# A minibinder against an ADF-H domain-containing protein

The target is an ADF-H domain-containing protein from Mortierellaceae.

Target sequence: MSQTCDVDPALLEKLEAFRFAKRSKGNATIICKINKEGLLIVEEHDQDNLSIDALAHLLPDNTPRYIVLSYELKHDDGRQSFPLVFLYYSPNGVKPEFNVLYASAKTYFQNKVGLGKVFDLQDSDDLTDAWLRAKLLK

Starting binder: SALERLVRRMIAFLKKSGGQVAREIDKEKDPRVRKKAKRALRWVRSSKNLDELVFVLAPRIRSKAVSLLLRIFLRFGAN

Predicted structure:
């Protein structure tokens, strides 16, 4: 079965740099969308030092997104780590063709990005530090 | 830009008059818009990072939640 969407080579380059970057403070994110004209996964945002509240407010109300996140995780013992997370944002009320398009490309893109932590997000209001901590600290 | 200046003024009002703004949000009939607007209000009131607030809110000014906050600001906080 052929792939539904390709990934913009410029985005792939950024994702490689993102995966291997050394991090010491703050969250970093790349928010990705599908450009319907070329069926191409492209960068929408690339931000360092972004709060989770800001990230949540960047997400559209009615269109899915793929989110690559380096999260500044502060542990109870005072240590910090920067786990890499893939978030599949699929809000309610999305037109079926967008749901199908993003769902069909998700596994391929997830494999291209190569991150081990994958979470589903159906409401931007659920994207909080508490939610991420609960997922990451089990 | 003129939009960024407007958003900065809105932010200042939201930080100063949060109780009044929360009561006005409660009048919105759509529960999802109320929820999102209250989350945005809490974020604005808790954040010290004005540049981050403007960066996120200005492009989202036409969203239902942010436009509600803007309308409240224009009604009660604009000169």
């Amino acid at each position: 079965m052929s792939q539904t969407c390709d990934v913009d080579p410029a985005l792939l380059e950024k994702l490689e740099a993102f995966r291997f970057a050394k991090r010491s403070k703050g969250n970093a994110t790349i928010i990705c969308k599908i450009n319907k004209e070329g069926l191409l996964i492209v960068e929408e945002h690339d931000q360092d030092n972004l709060s989770i509240d800001a990230l949540a407010h960047l997400l559209p109300d009615n269109t899915p997104r793929y989110i690559v996140l380096s999260y500044e995780l502060k542990h109870d013992d005072g240590r910090q780590s920067f786990p890499l997370v893939f978030l599949y944002y699929s809000p309610n009320g999305v037109k079926p063709e967008f749901n199908v398009l993003y769902a069909s490309a998700k596994t391929y893109f997830q494999n291209k990005v190569g991150l081990g932590k994958v979470f589903d997000l159906q409401d931007s209001d659920d994207l909080t530090d508490a939610w991420l901590r609960a997922k990451l600290l089990k | 830009s003129a939009l960024e200046r407007l958003v900065r003024r809105m932010i200042a009002f939201l930080k100063k008059s949060g109780g009044q703004v929360a009561r006005e949000i409660d009048k919105e009939k759509d529960p999802r818009v109320r929820k999102k607007a209250k989350r945005a209000l809490r974020w604005v009131r808790s954040s010290k990072n004005l540049d981050e607030l403007v960066f996120v809110l200005a492009p989202r000014i036409r969203s239902k939640a942010v436009s509600l906050l803007l309308r409240i600001f224009l009604r009660f906080g604009a000169n």

Nothing here is measured experimentally; all structures and binding effects are computational predictions.

## Helix 3 and the target's aspartates

Introducing p.Arg32Met into the binder leaves its predicted affinity about the same. Neither side chain at this helix 3 position contacts the target steadily. Nearby contacts shift, and binder Arg39 loses its salt bridge to target Asp53 at no apparent cost. The starting design remains the current lead.

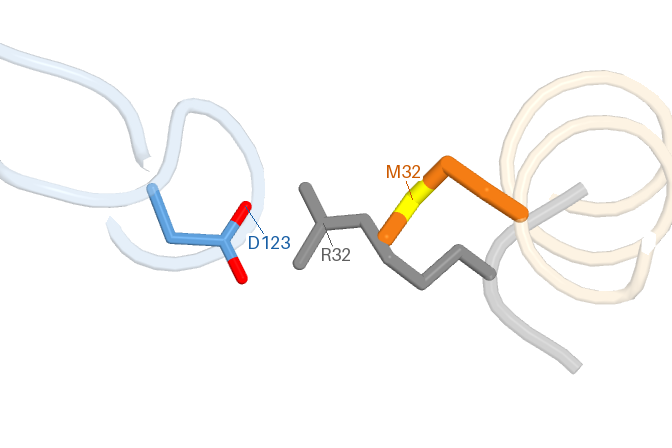
Binder p.Arg32Met near target Asp123, with the old side chain gray, the new one orange and target residues blue. Only one of the repeated predictions is pictured each time, with dashes for its possible hydrogen bonds; the text counts only contacts that most of the models share.

Once the variant with p.Lys36Arg and p.Phe55Tyr is adopted, the binder is expected to bind much as before. Lys36 pairs with the target's Asp123 and Asp125 and hydrogen-bonds to its Ser124; arginine keeps the charge but pairs with Asp61 and Asp123. On helix 4, Tyr55 retains the packing against target Gln47 and Leu58 and adds hydrogen bonds to His45 and Gln47. Neither substitution is kept.

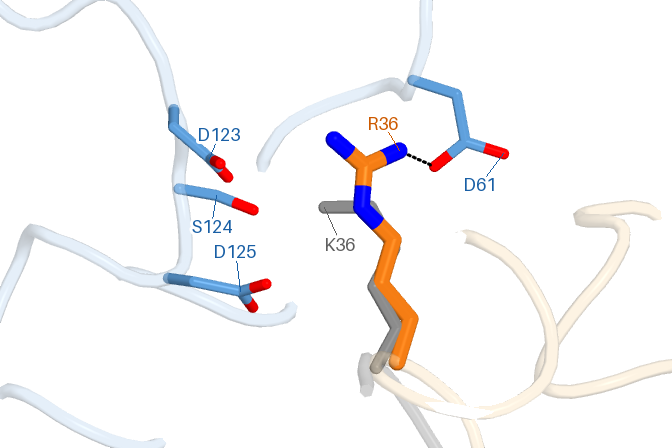
Binder p.Lys36Arg with target Asp61, Asp123, Ser124 and Asp125.

In terms of binding, p.Lys36Tyr presumably makes the binder inferior to the current lead. Tyrosine rests against target Asp61 but gives up the lysine's salt bridges and hydrogen bond. I infer that this acidic patch prefers a positive charge.

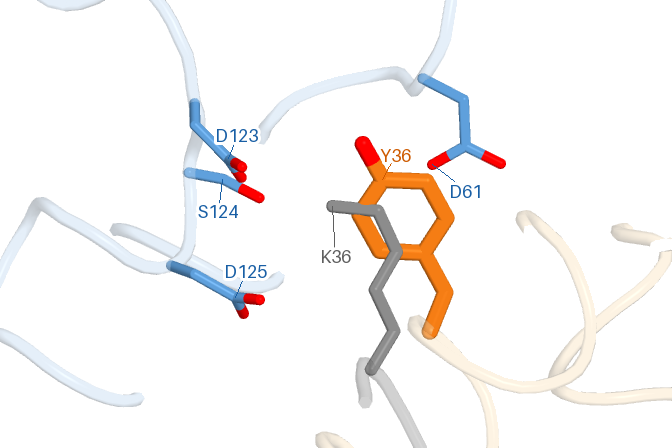
Binder p.Lys36Tyr with target Asp61, Asp123, Ser124 and Asp125.

Introducing p.Lys36Tyr, p.Arg39Met and p.Phe55Thr together sharply lowers predicted affinity, leaving no reliable model of the complex. In the current lead, Arg39 pairs with target Asp53, lies against His57 and Asp125, and hydrogen-bonds to the backbone around Ser124. Removing two positive charges and an aromatic ring is plausibly too much, though the blame cannot be divided.

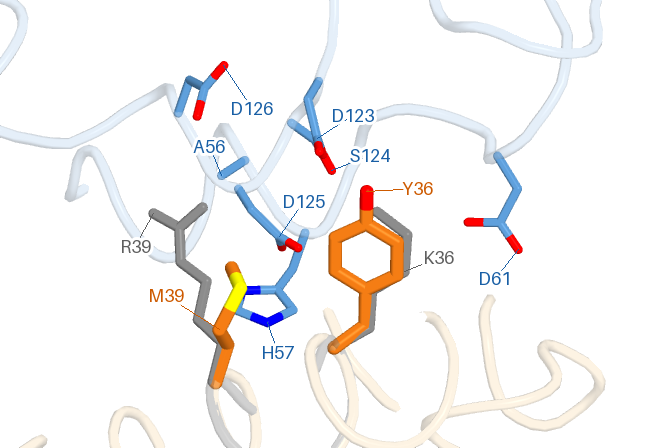
Binder p.Arg39Met and p.Lys36Tyr, overlaid on the current lead's pose, near target His57, Asp61 and Asp123 through Asp126.

## Around the target's Ser51, His57 and Asp61

With p.Glu52Tyr and p.Phe55Ile adopted, the binder is predicted to bind far more loosely and has no dependable docking position. Glu52, on helix 4, normally hydrogen-bonds to the side chain and backbone of target Ser51 and touches Ala54. Tyrosine probably cannot mimic that carboxylate, and isoleucine may not replace the ring's packing; either could matter.

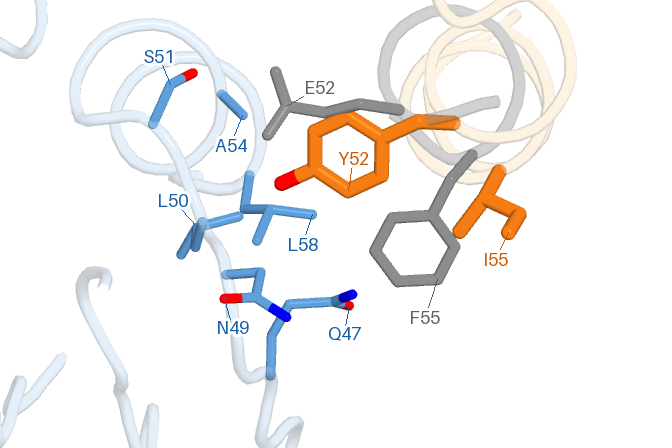
Binder p.Glu52Tyr and p.Phe55Ile with target Gln47, Ser51, Ala54 and Leu58.

For target binding, p.Ala40Tyr with p.Asp51Arg presumably makes the binder superior to the current lead. On helix 3, Ala40 only grazes target His57, whereas tyrosine packs against it. On helix 4, Arg51 just reaches target Asn49, where aspartate had no lasting contact. Ring packing and a more positive charge could both help, although binder Lys35 loses its salt bridges. This variant becomes the current lead.

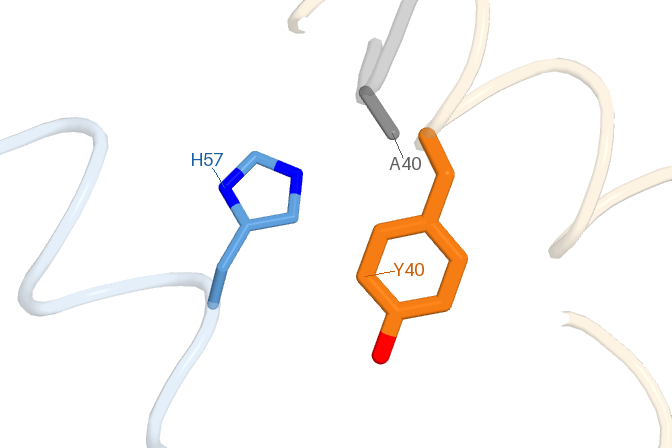
Binder p.Ala40Tyr beside target His57.

Introducing p.Arg39Gly lowers the binder's predicted affinity. Here the arginine lies against target His57, hydrogen-bonds to Ser124 and pairs with Asp125, while glycine scarcely reaches His57. Both length and charge seem useful, and glycine may also loosen the helix.

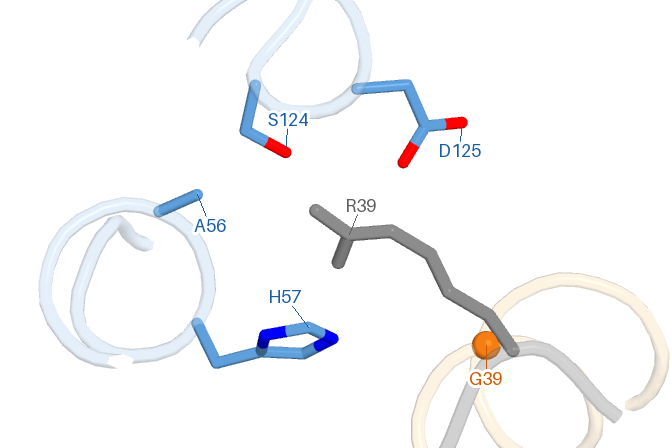
Binder p.Arg39Gly with target Ala56, His57, Ser124 and Asp125.

Once p.Arg32Trp, p.Lys35Arg and p.Ala58Thr are adopted, the modelled binder holds the target much more tightly. None of these positions makes a steady contact in the current lead. Now Trp32 lies against target Asp61, Arg35 pairs with Asp123 and Asp125, and binder Lys36 returns from Asp61 to those same aspartates. Thr58, on helix 4, makes no lasting contact. Fuller engagement of the acidic patch is a likely explanation, but no substitution is isolated. All three enter the current lead.

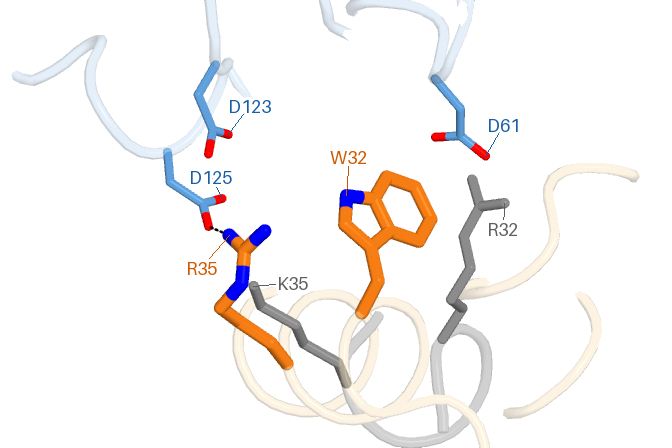
Binder p.Lys35Arg and p.Arg32Trp with target Asp61, Asp123 and Asp125.

## Across the binder's helices

In binding terms, p.Arg39Glu, p.Glu52Leu and p.Val56Ala presumably leave the binder far inferior to the current lead, and no trustworthy complex emerges. Glu39 would put a negative charge near target Asp125, and Leu52 cannot make side-chain hydrogen bonds to target Ser51. Alanine also shrinks helix 4's Val56, which nestles against target Ala54, His57 and Leu58. Any of these could contribute.

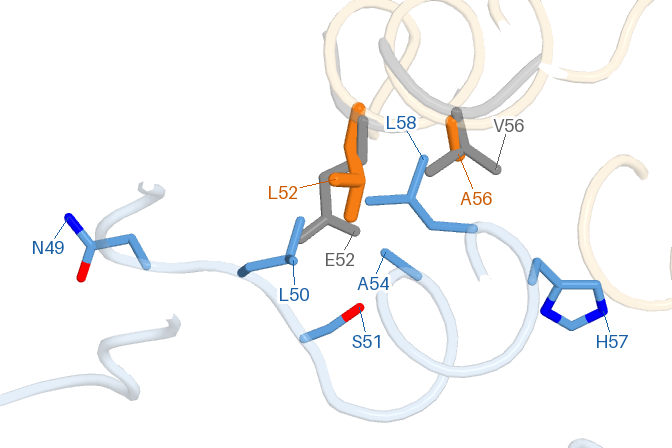
Binder p.Glu52Leu and p.Val56Ala, overlaid on the current lead's pose, near target Ser51, Ala54, His57 and Leu58.

Introducing p.Tyr40Ser and p.Glu52Tyr greatly lowers predicted affinity, and the binder's placement becomes uncertain. Serine removes the ring that packs against target His57 and hydrogen-bonds to its backbone. The carboxylate facing target Ser51 goes too. Each replacement of Glu52 so far accompanies a steep decline, though always alongside other substitutions.

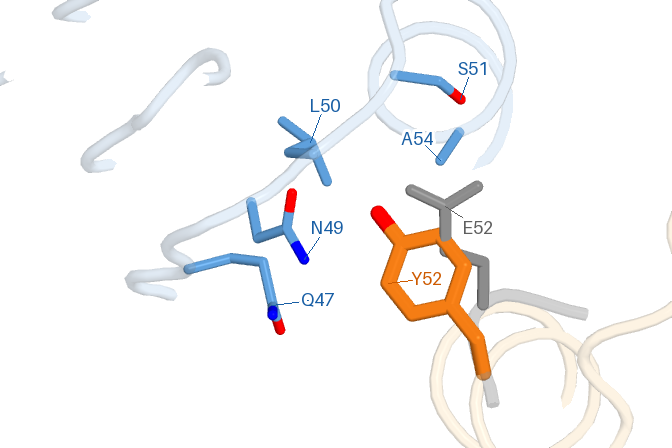
Binder p.Glu52Tyr with target Asn49, Leu50, Ser51 and Ala54.

Once the variant carrying p.Trp32Gly, p.Tyr40Arg and p.Arg60Lys is adopted, binding is expected to loosen. Gly32 loses target Asp61, and Arg40 hydrogen-bonds to target His57 without the ring's packing. On helix 4, Arg60 lies against target Leu58 and Pro60 and pairs with Asp61; lysine keeps Leu58 and finds backbone hydrogen bonds but drops the salt bridge. Binder Lys36 also shifts from the Asp123 patch toward Asp61, suggesting that the Trp32 ring may help keep it in place.

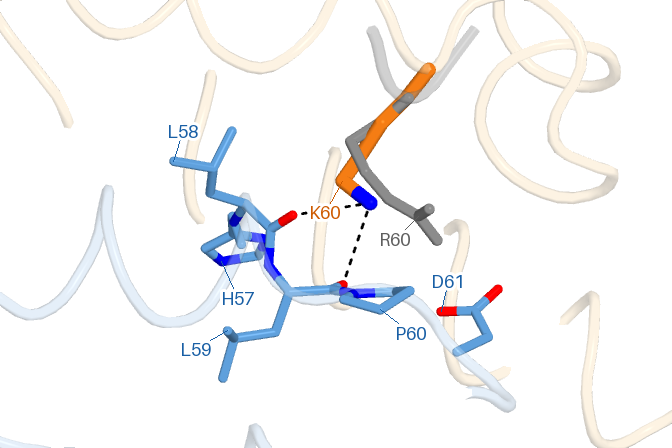
Binder p.Arg60Lys with target His57 through Asp61.

As a partner for the target, the variant with p.Lys36Val, p.Trp43Ser and p.Arg60Trp is presumably far inferior to the current lead, with no credible bound arrangement. It removes two charges that pair with target aspartates, along with helix 3's Trp43 ring, which covers target Asp53, Ala54 and His57. Their separate costs are unknown.

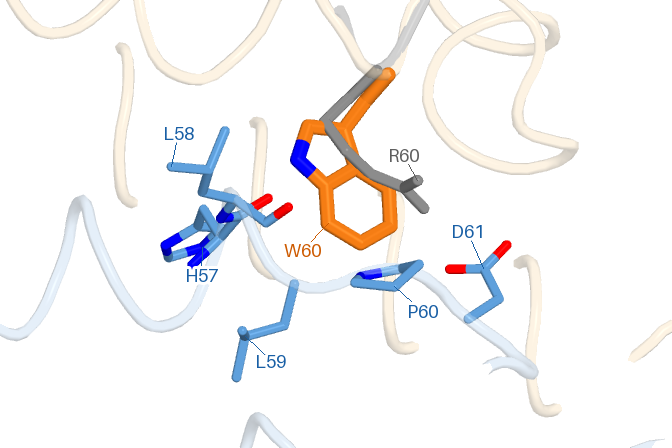
Binder p.Arg60Trp, overlaid on the current lead's pose, near target His57 through Asp61.

Introducing p.Lys64Phe keeps predicted affinity about level. Lys64, on helix 5, merely brushes target Asp61, and phenylalanine finds no stable partner. The position appears peripheral, and the substitution is not kept.

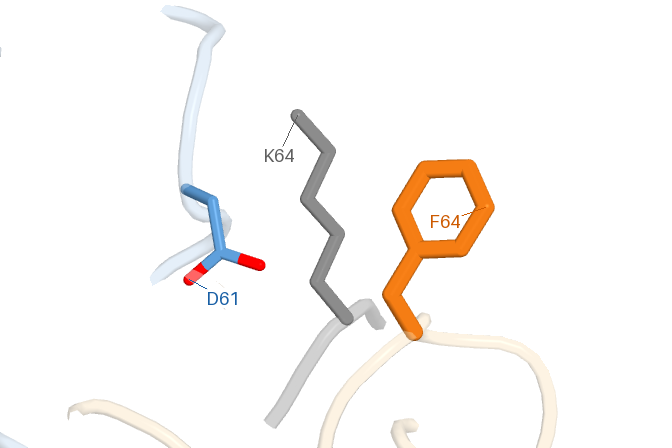
Binder p.Lys64Phe near target Asp61.

## Helix 4 and the target's Leu58

With p.Arg39Gln, p.Pro59Lys and p.Arg60Ser adopted, the binder is predicted to bind far more loosely. Gln39 trades the salt bridge to target Asp125 for a hydrogen bond, and Ser60 no longer pairs with target Asp61. Lys59 packs against target His45 and Leu58, but that apparently cannot offset losing both arginines.

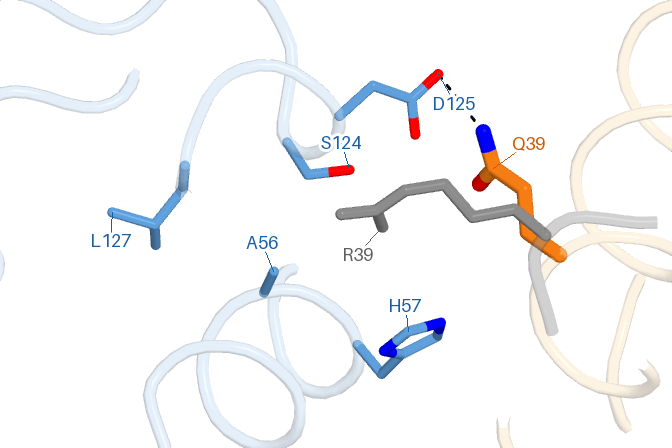
Binder p.Arg39Gln with target Ala56, His57, Ser124, Asp125 and Leu127.

In terms of binding, p.Pro59Asn presumably makes the binder superior to the current lead. Proline hardly meets target Leu58, while asparagine packs against it. Restoring a backbone amide hydrogen may also suit helix 4, since this small contact alone is a thin explanation. The variant becomes the current lead.

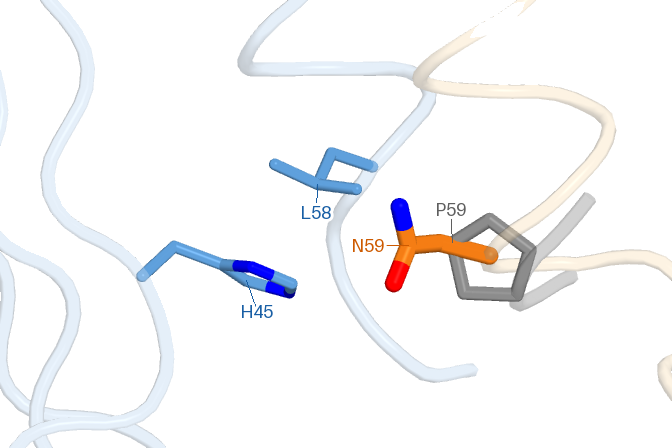
Binder p.Pro59Asn with target His45 and Leu58.

Introducing p.Val56Leu sharply lowers predicted affinity, and the binder no longer docks convincingly. Leucine is just as hydrophobic but longer, so the space against target Ala54, His57 and Leu58 probably demands a close fit in size and shape.

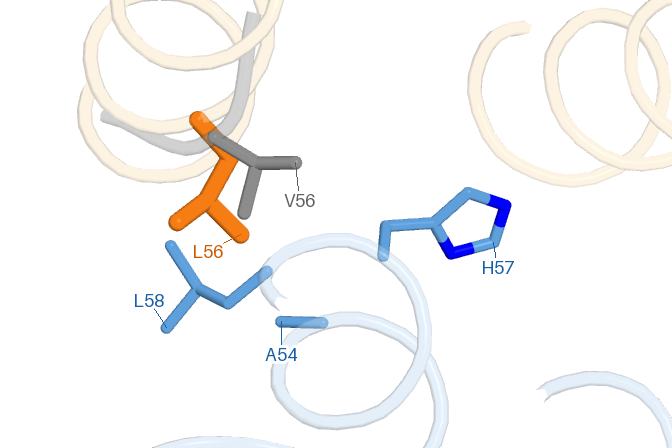
Binder p.Val56Leu with target Ala54, His57 and Leu58.

Once p.Lys36Arg, p.Val56Ile and p.Asn59Trp are adopted, the modelled binder holds the target far more loosely. Arg36 swaps target Asp123 for Asp61, Ile56 keeps valine's partners, and Trp59 extends beyond target Leu58 to Glu44 and His45. These contacts do not explain so large a drop; crowding at binder position 56 is one possibility.

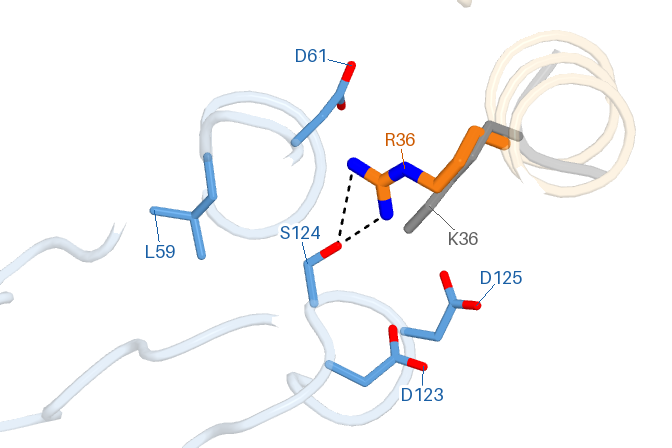
Binder p.Lys36Arg with target Asp61, Asp123, Ser124 and Asp125.

## What this target wants

The best design overall carries p.Arg32Trp, p.Lys35Arg, p.Ala40Tyr, p.Asp51Arg, p.Ala58Thr and p.Pro59Asn. It is predicted to bind far better than the starting design, with a confidently modelled interface.

Final binder: SALERLVRRMIAFLKKSGGQVAREIDKEKDPWVRRKAKRYLRWVRSSKNLRELVFVLTNRIRSKAVSLLLRIFLRFGAN

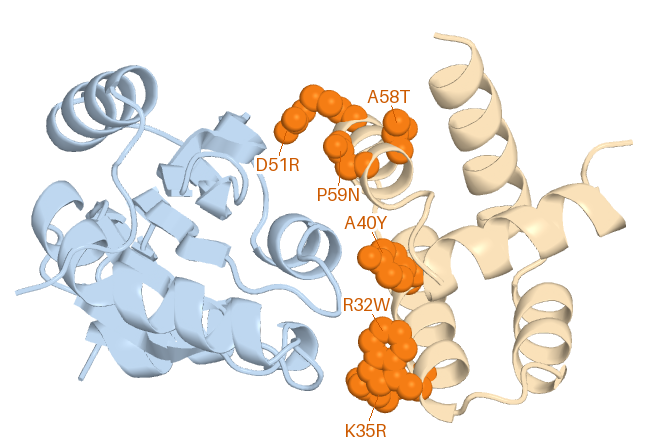
The final complex, with the target pale blue, the binder pale orange and side chains that differ from the start as orange spheres.

The predictions favor long, positive side chains facing the target's aspartates: binder Arg35, Lys36 and Arg39 toward Asp123 and Asp125, and Arg60 toward Asp61. Single substitutions support this at positions 36 and 39.

They also favor close packing around the target's Ala54, His57 and Leu58, supplied by the binder's aromatic Tyr40, Trp43 and Phe55, its compact Val56, and asparagine rather than proline at 59. At the edges, binder Trp32 covers target Asp61 and binder Glu52 accepts hydrogen bonds from target Ser51. Evidence for the rings and the glutamate comes from combined substitutions.

The predictions argue against neutralizing or reversing the positive charges, shrinking the rings, replacing Glu52 with a hydrophobic or aromatic residue, and changing the size of Val56.